# Editing a minibinder against a PIN domain protein

The target was a PIN domain-containing protein from Bacteroidota.

Target sequence: MKIDFIADTNFLIYVHEGNELIAPFLEYNFGISFISEVELLGFKNISKSQESKLKELIKDCFLIEWNSKIKEKTIDLRKRYSIKLPDAIIAATSLVYGLPLVTADKGFSKIEELDLILFEI

Starting minibinder: GPVYWISSLGIRVEVPETPEEMLAEVERIAEVLERLGDEDESFSARFLRDLLLYFVAAIAESGDEELAERAERLRRRVFR

Here is the predicted structure of the unmutated complex.
């Protein structure tokens, strides 16, 4: 089983809502950071219906847990770039796995070594 | 339409509304893929190949037979 790319948190929101922007990516296998699961399920006032649907979506992803390699890369990125902690963890996951990051967030482009596939409206 | 920027391949692809504009995108993509070669199995290369095929199919469905033939010739250059 092969992971094709890493997605960020907002990518999953687009999938959940059926947004056409990410439709071309749905034929592939993608991973997400544990931090994206935290952000999605830890949303204040999430309904039981929303939570259930998001849990099903997360089950279809390859969930990548925190580990020492990701920690070391996250620290390195935070020293070198002005980037929020969750984004640093996501970028670090992409780099440790050697996989592109698929995102709509242009803020990731400041990380020069990151292999990005940016999608825009 | 949607815009995709693939940083490792240095290409920005926009999904345009007209078949003529789509053919222009097919030409640009084909040039990148020809330089890249068939052996690059990276996701970025596979995604770009799939975008090419998407545009070729869309042009074929447009009803403009001349554009469809031009798009098909470009597809054949890339995929054999």
């Amino acid at each position: 089983m092969k992971i094709d790319f890493i997605a960020d948190t907002n990518f999953l929101i687009y999938v959940h809502e059926g947004n056409e922007l990410i439709a071309p990516f749905l034929e592939y296998n993608f991973g997400i950071s544990f931090i994206s699961e935290v952000e999605l399920l830890g949303f204040k006032n999430i309904s039981k219906s929303q939570e259930s649907k998001l849990k099903e979506l997360i089950k279809d992803c390859f969930l990548i847990e925190w580990n020492s390699k990701i920690k070391e890369k996250t620290i390195d990125l935070r020293k070198r770039y002005s980037i929020k902690l969750p984004d640093a963890i996501i970028a670090a996951t992409s780099l440790v796995y050697g996989l592109p990051l698929v995102t709509a967030d242009k803020g990731f482009s400041k990380i020069e070594e990151l292999d990005l596939i940016l999608f825009e409206i | 339409g949607p815009v995709y920027w693939i940083s490792s391949l240095g290409i920005r692809v926009e999904v345009p509304e007209t078949p003529e504009e789509m053919l222009a995108e097919v030409e640009r993509i084909a040039e990148v893929l020809e330089r890249l070669g068939d052996e690059d199995e990276s996701f970025s290369a596979r995604f770009l190949r799939d975008l090419l095929l998407y545009f070729v199919a869309a042009i074929a469905e447009s009803g403009d037979e001349e554009l469809a033939e031009r798009a098909e010739r470009l597809r054949r250059r890339v995929f054999r």

All structures and binding outcomes described here were computed predictions, not measurements.

## 1. V3→K and W5→L

In the binder's first strand, V3 lay against target E120 and W5 against target L118, each also hydrogen-bonding to its partner backbone to backbone. The prediction for V3→K with W5→L was impaired binding, so the starting design remained the baseline.

Those contacts survived, and K3 added a salt bridge to E120. The smaller leucine may have covered L118 less well than tryptophan, though this variant did not separate the edits.

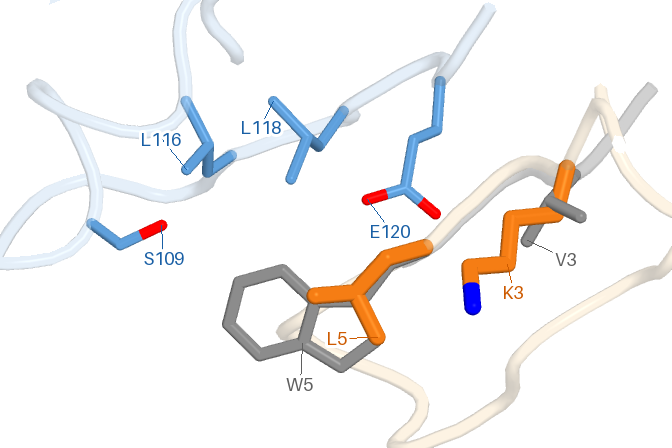
V3→K and W5→L near target S109, L116, L118 and E120, with old side chains in gray, new ones in orange and target residues in blue. Each close-up shows one of several predicted models, with close polar atoms joined by dashes; some don't hold up in repeat predictions, and the text doesn't count them.

## 2. F47→Y

F47→Y added a hydroxyl to a ring in the binder's second helix that nestled against target P24, F25 and Y28. Predicted binding worsened sharply, and the edit was dropped.

The binder could no longer be placed reliably on the target. Burying a polar hydroxyl in this largely hydrophobic patch may have been too costly.

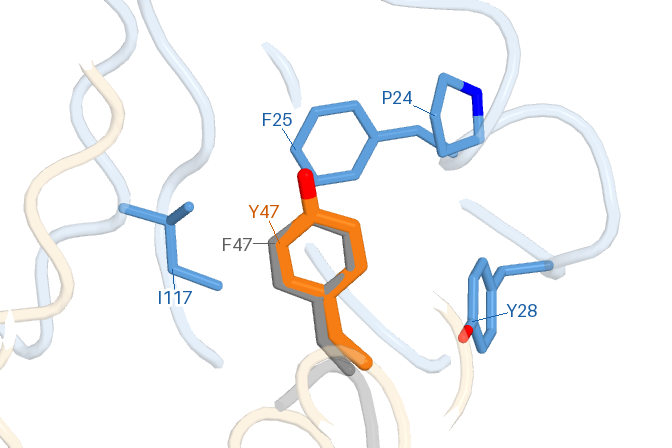
F47→Y with target P24, F25, Y28 and I117.

## 3. V3→N and S7→V

Binder V3 rested on target E120, while S7, in the loop after the first strand, touched target L116 and hydrogen-bonded to its backbone. With V3→N and S7→V, the binder was predicted to bind more tightly, and this became the baseline.

Both positions kept their backbone pairing. N3 gained a hydrogen bond to E120, V7 lay against L116 without serine's extra bond, and binder Y4 picked up packing against target L21. An amide plausibly suited the glutamate and a valine the leucine, but either edit could have driven the gain.

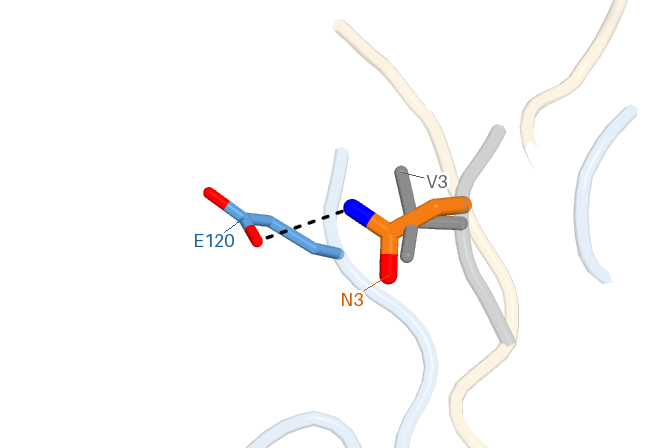
V3→N beside target E120.

## 4. R12→T

R12→T shortened a residue in the binder's second strand that only grazed target E120 in the baseline. In its presence, modelled binding appeared greatly diminished, so R12 stayed.

T12 made no lasting contact with the target. Arginine had formed a salt bridge with E120 in the starting design and may still have offered useful charge, but the contacts did not explain so large a loss.

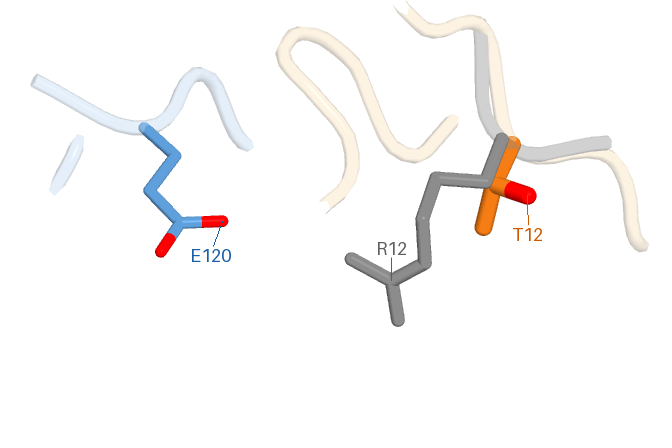
R12→T near target E120.

## 5. V7→L and F43→I

Binder loop residue V7 sat against target L116, and F43, in the second helix, fitted among target D4, F5, F25, Y28, P100 and I117. The computed result for V7→L with F43→I was weaker binding, and neither edit was kept.

L7 additionally reached target L118, but I43 lost F25, Y28 and I117. New contacts elsewhere, from binder Y4 and L51 to target P24 and from binder F47 to target F5, did not compensate. Isoleucine probably could not span the patch as the ring had, although L7 may have shared the blame.

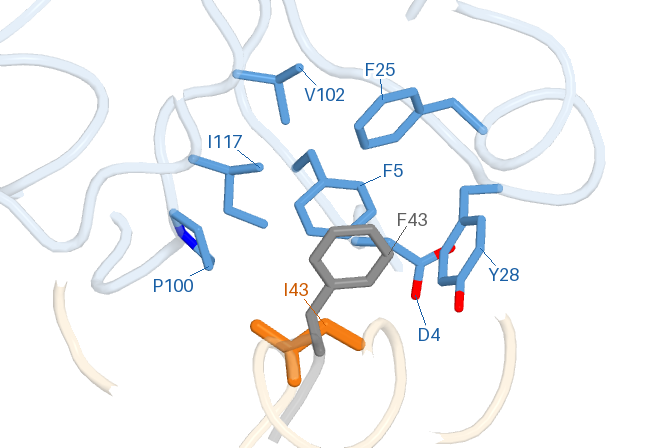
F43→I among target D4, F5, F25, Y28, P100, V102 and I117.

## 6. Y54→R

Y54→R replaced a tyrosine in the binder's second helix that had no consistent contact with the target. Predicted binding improved, and R54 joined the baseline.

The arginine lay against target P24 and formed a salt bridge with target E27. Binder L51 also reached P24, while binder F47 lost target Y28 and binder D50 ended up near the similarly negative E27. Arginine's long, positively charged side chain likely gained enough at this acidic site to outweigh those costs.

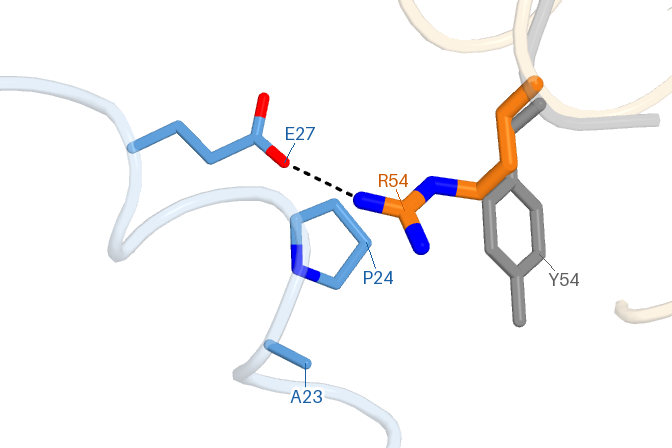
Y54→R with target A23, P24 and E27.

## 7. G1→S

G1, at the binder's N-terminus, only brushed target E120. With G1→S, the binder was expected to bind about as tightly as before, and the baseline kept its glycine.

Serine's contact with E120 was just as marginal, suggesting that this position contributed little.

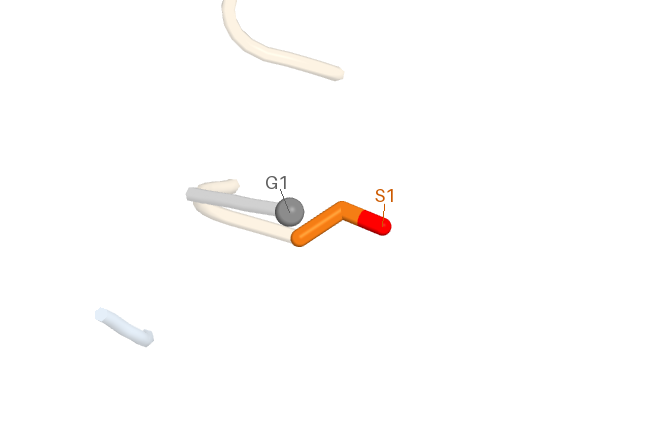
G1→S, with no target residue close enough to be drawn.

## 8. S44→H

S44, in the binder's second helix, made glancing contact with target D115 and I117. In the presence of S44→H, predicted binding appeared essentially unaffected, and the edit was not carried forward.

Histidine pressed against target P100 and I117 and hydrogen-bonded to D115. The cost of stripping water from polar groups may have cancelled the benefit of those contacts.

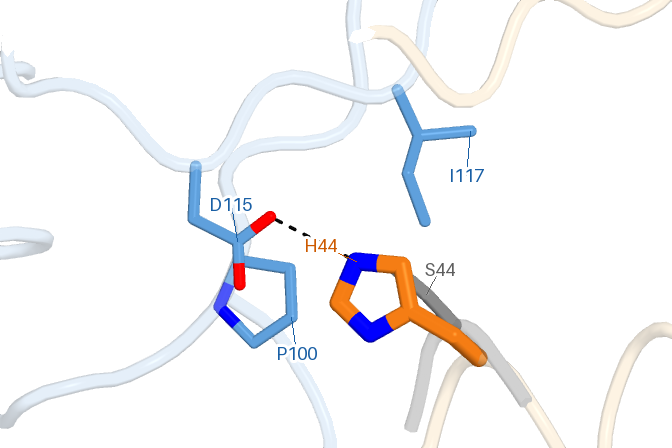
S44→H with target P100, D115 and I117.

## 9. N3→V and F43→Y

N3→V restored the original strand residue where asparagine had hydrogen-bonded to target E120, and F43→Y added a hydroxyl to the helix ring seated around target F5, F25 and I117. The prediction was severely impaired binding, so the baseline stood.

V3 kept the backbone pairing but lost the extra hydrogen bond. Y43 left target F5, F25, Y28 and I117, lying instead against K2, D4, L99 and P100 and hydrogen-bonding to K2. The hydroxyl may have drawn the ring out of its hydrophobic seat, although the reversal at position 3 could also have mattered.

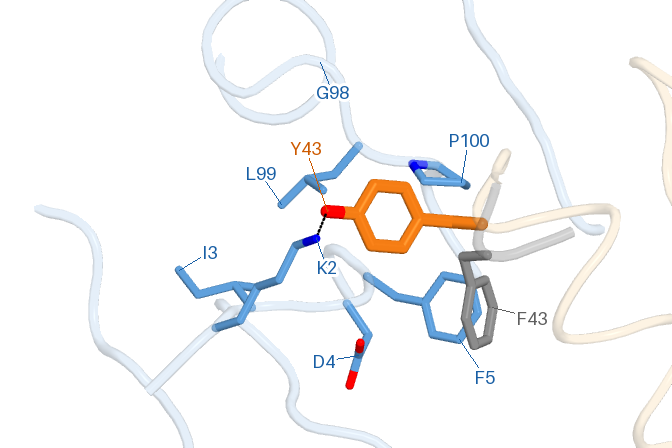
F43→Y with target K2, I3, D4, F5, G98, L99 and P100.

## 10. I6→K

I6→K put a charge into the binder's first strand, where isoleucine had leaned on target I117. Computed binding became far worse, and I6 was retained.

No dependable bound arrangement emerged. Lysine probably broke up a hydrophobic contact and placed its charge where water could not easily reach it.

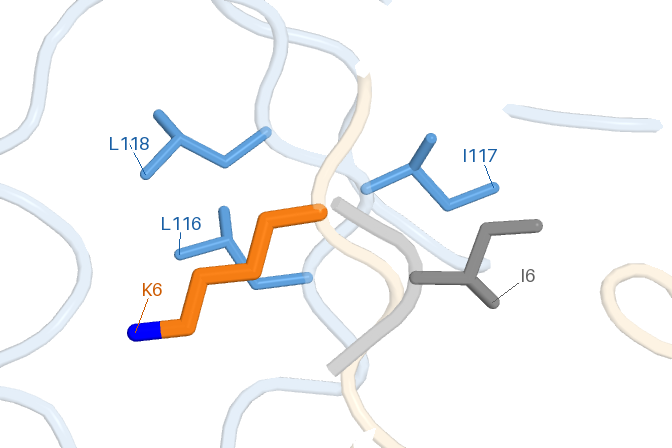
I6→K near target L116, I117 and L118.

## 11. W5→Q

Binder W5 covered target L118 and paired with its backbone. With W5→Q, the binder was predicted to bind much less tightly, and the edit was discarded.

Q5 kept both kinds of contact, but packing was lost between binder Y4 and target L21, and between binder L51 and target P24. A flexible, polar glutamine was likely a poor substitute for a broad ring over leucine.

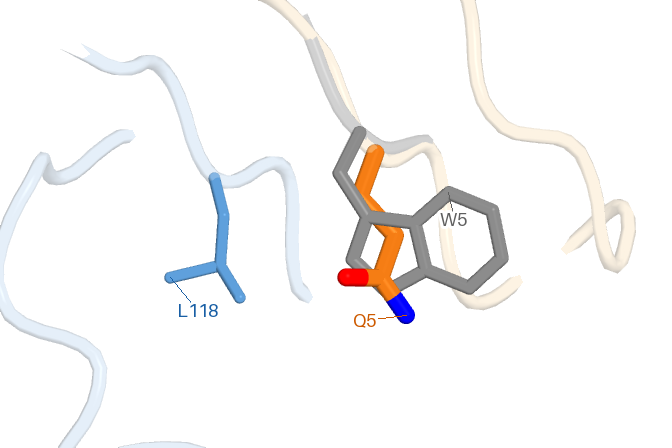
W5→Q beside target L118.

## 12. F47→W and R54→N

On the binder's second helix, F47 touched target P24 and F25, while R54 touched P24 and paired with target E27. In the presence of F47→W and R54→N, modelled binding appeared much weaker. Neither edit was kept.

The binder shifted on the target. W47 met F25 and Y28 but left P24, N54 had no stable contact, and binder L51 lost P24 too. An oversized ring, the missing salt bridge or both could have been responsible.

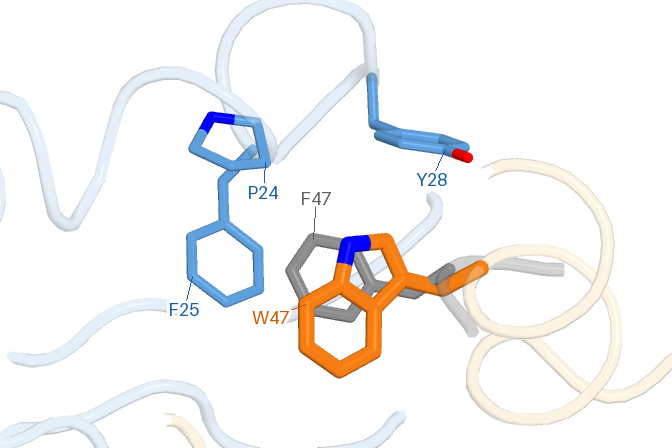
F47→W with target P24, F25 and Y28.

## 13. N3→E and Y4→L

In the binder's first strand, N3 hydrogen-bonded to target E120, while Y4 lay against target L21, F25 and F119 and hydrogen-bonded to the L21 backbone. The computed outcome for N3→E with Y4→L was impaired binding, leaving the baseline unchanged.

E3 brought a negative charge close to E120. L4 kept F25 and F119 and reached target I117, but both it and binder P2 lost L21. Charge repulsion and the loss of tyrosine's hydrogen bond were both plausible causes.

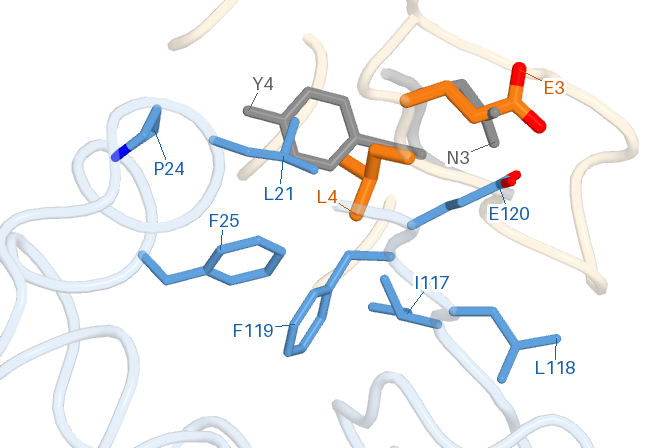
N3→E and Y4→L with target L21, P24, F25, I117, L118, F119 and E120.

## 14. L51→Y and R54→A

L51→Y and R54→A changed binder helix residues that rested on target P24, with R54 also forming the salt bridge to target E27. Predicted binding worsened greatly, and both edits were dropped.

The variant had no trustworthy placement on the target. Alanine could not supply the salt bridge and tyrosine may have crowded P24, but their effects could not be separated.

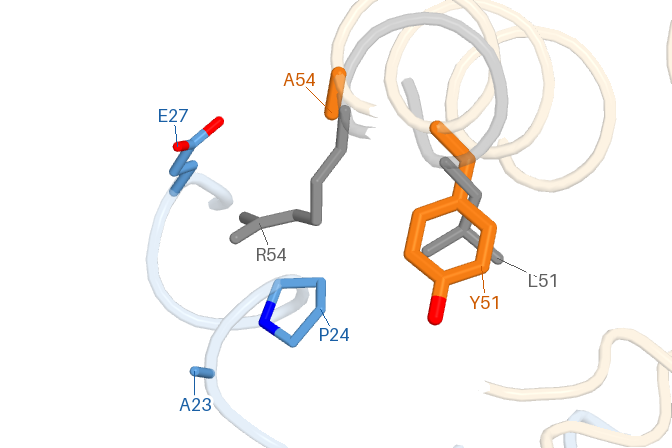
L51→Y and R54→A near target A23, P24 and E27.

## 15. F43→M and L51→P

Binder F43 filled the patch around target F5, P100 and I117, and L51, further along the same helix, touched target P24. With F43→M and L51→P, the binder was expected to bind far less tightly, so the baseline held.

The modelled complex was too uncertain to read contacts from. Proline may have disrupted the helix, and methionine may have filled the patch less well than a flat ring.

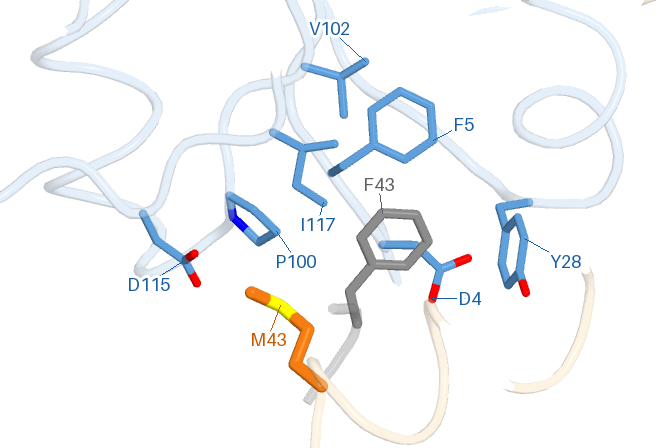
F43→M, laid onto the baseline's pose, with target D4, F5, Y28, P100, V102, D115 and I117.

## 16. W5→L

W5→L returned on its own, replacing the binder strand's tryptophan over target L118. In its presence, predicted binding appeared diminished, and W5 stayed.

L5 still touched L118 and paired with its backbone, so the contacts alone did not explain the drop. Leucine cost less than glutamine had, suggesting that both size and hydrophobicity mattered here. This edit may therefore also have accounted for the loss in the first variant.

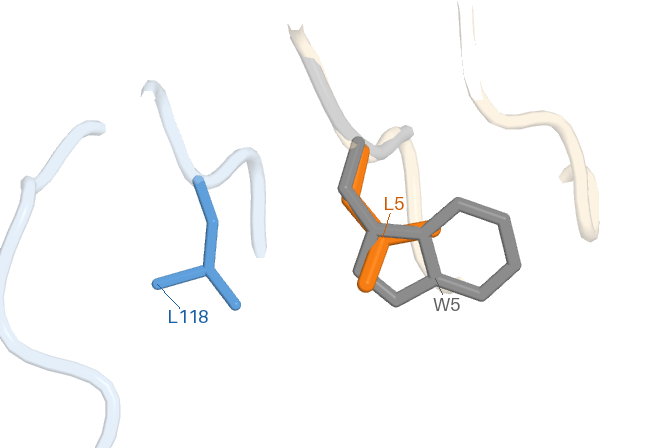
W5→L beside target L118.

## 17. N3→W and V7→R

Binder N3, in the first strand, hydrogen-bonded to target E120, and V7, in the following loop, lay against target L116. The prediction for N3→W with V7→R was improved binding, and both entered the baseline.

W3 kept the hydrogen bonding to E120 and spread across target K106, L118, F119 and E120. R7 held on to L116, touched target S109 and hydrogen-bonded to the backbone of target S109, I111, E112 and L114. Binder W5 also reached L116. Tryptophan probably buried more surface, while arginine suited a loop offering backbone carbonyls, but neither edit was tested alone.

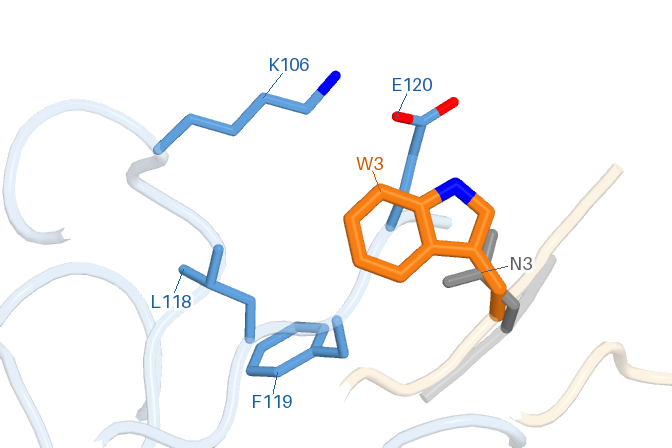
N3→W with target K106, L118, F119 and E120.

## The final design and what this target wants

Variant 17 was the best design overall, with far better predicted binding than the start. Its net edits were V3→W, S7→R and Y54→R.

Final sequence: GPWYWIRSLGIRVEVPETPEEMLAEVERIAEVLERLGDEDESFSARFLRDLLLRFVAAIAESGDEELAERAERLRRRVFR

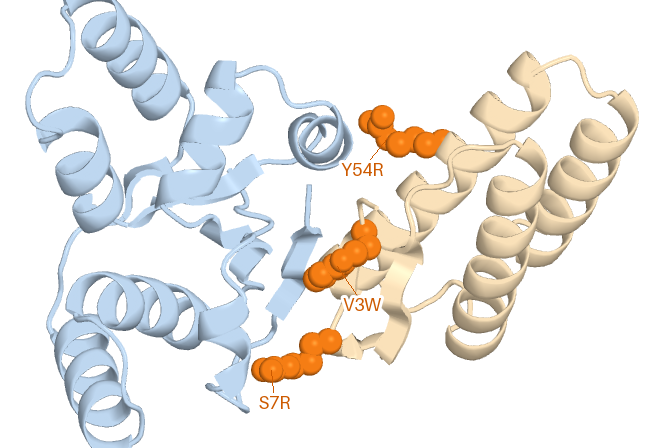
The final complex, with the target in pale blue, the binder in pale orange and side chains that differ from the start as orange spheres.

The predictions favored a binder strand paired with the backbone of target L116, L118 and E120. Along it, they preferred tyrosine at binder position 4 for target L21, F25 and F119, a large hydrophobic ring at 5 for L118, and a nonpolar residue at 6 for I117. Positions 3 and 7 accepted more variety and did best with tryptophan and arginine together.

On the binder's second helix, they favored phenylalanines at 43 and 47 against the hydrophobic surface around target F25, with leucine at 51 against target P24. Positive charges flanked this patch, binder R46 meeting target D4 and binder R54 meeting target E27, though R46 was never edited. They also favored keeping binder R12 despite its faint contact, while the edits at 1 and 44 made little difference.

The clearest things to avoid in the binder, on these predictions, were a hydroxyl on the ring at 47, a lysine at 6, a threonine at 12, and a smaller or polar residue at 5. Paired edits argued less directly against replacing F43 or Y4, enlarging 47 or 51, removing R54, placing an acid beside target E120, or putting proline in the second helix.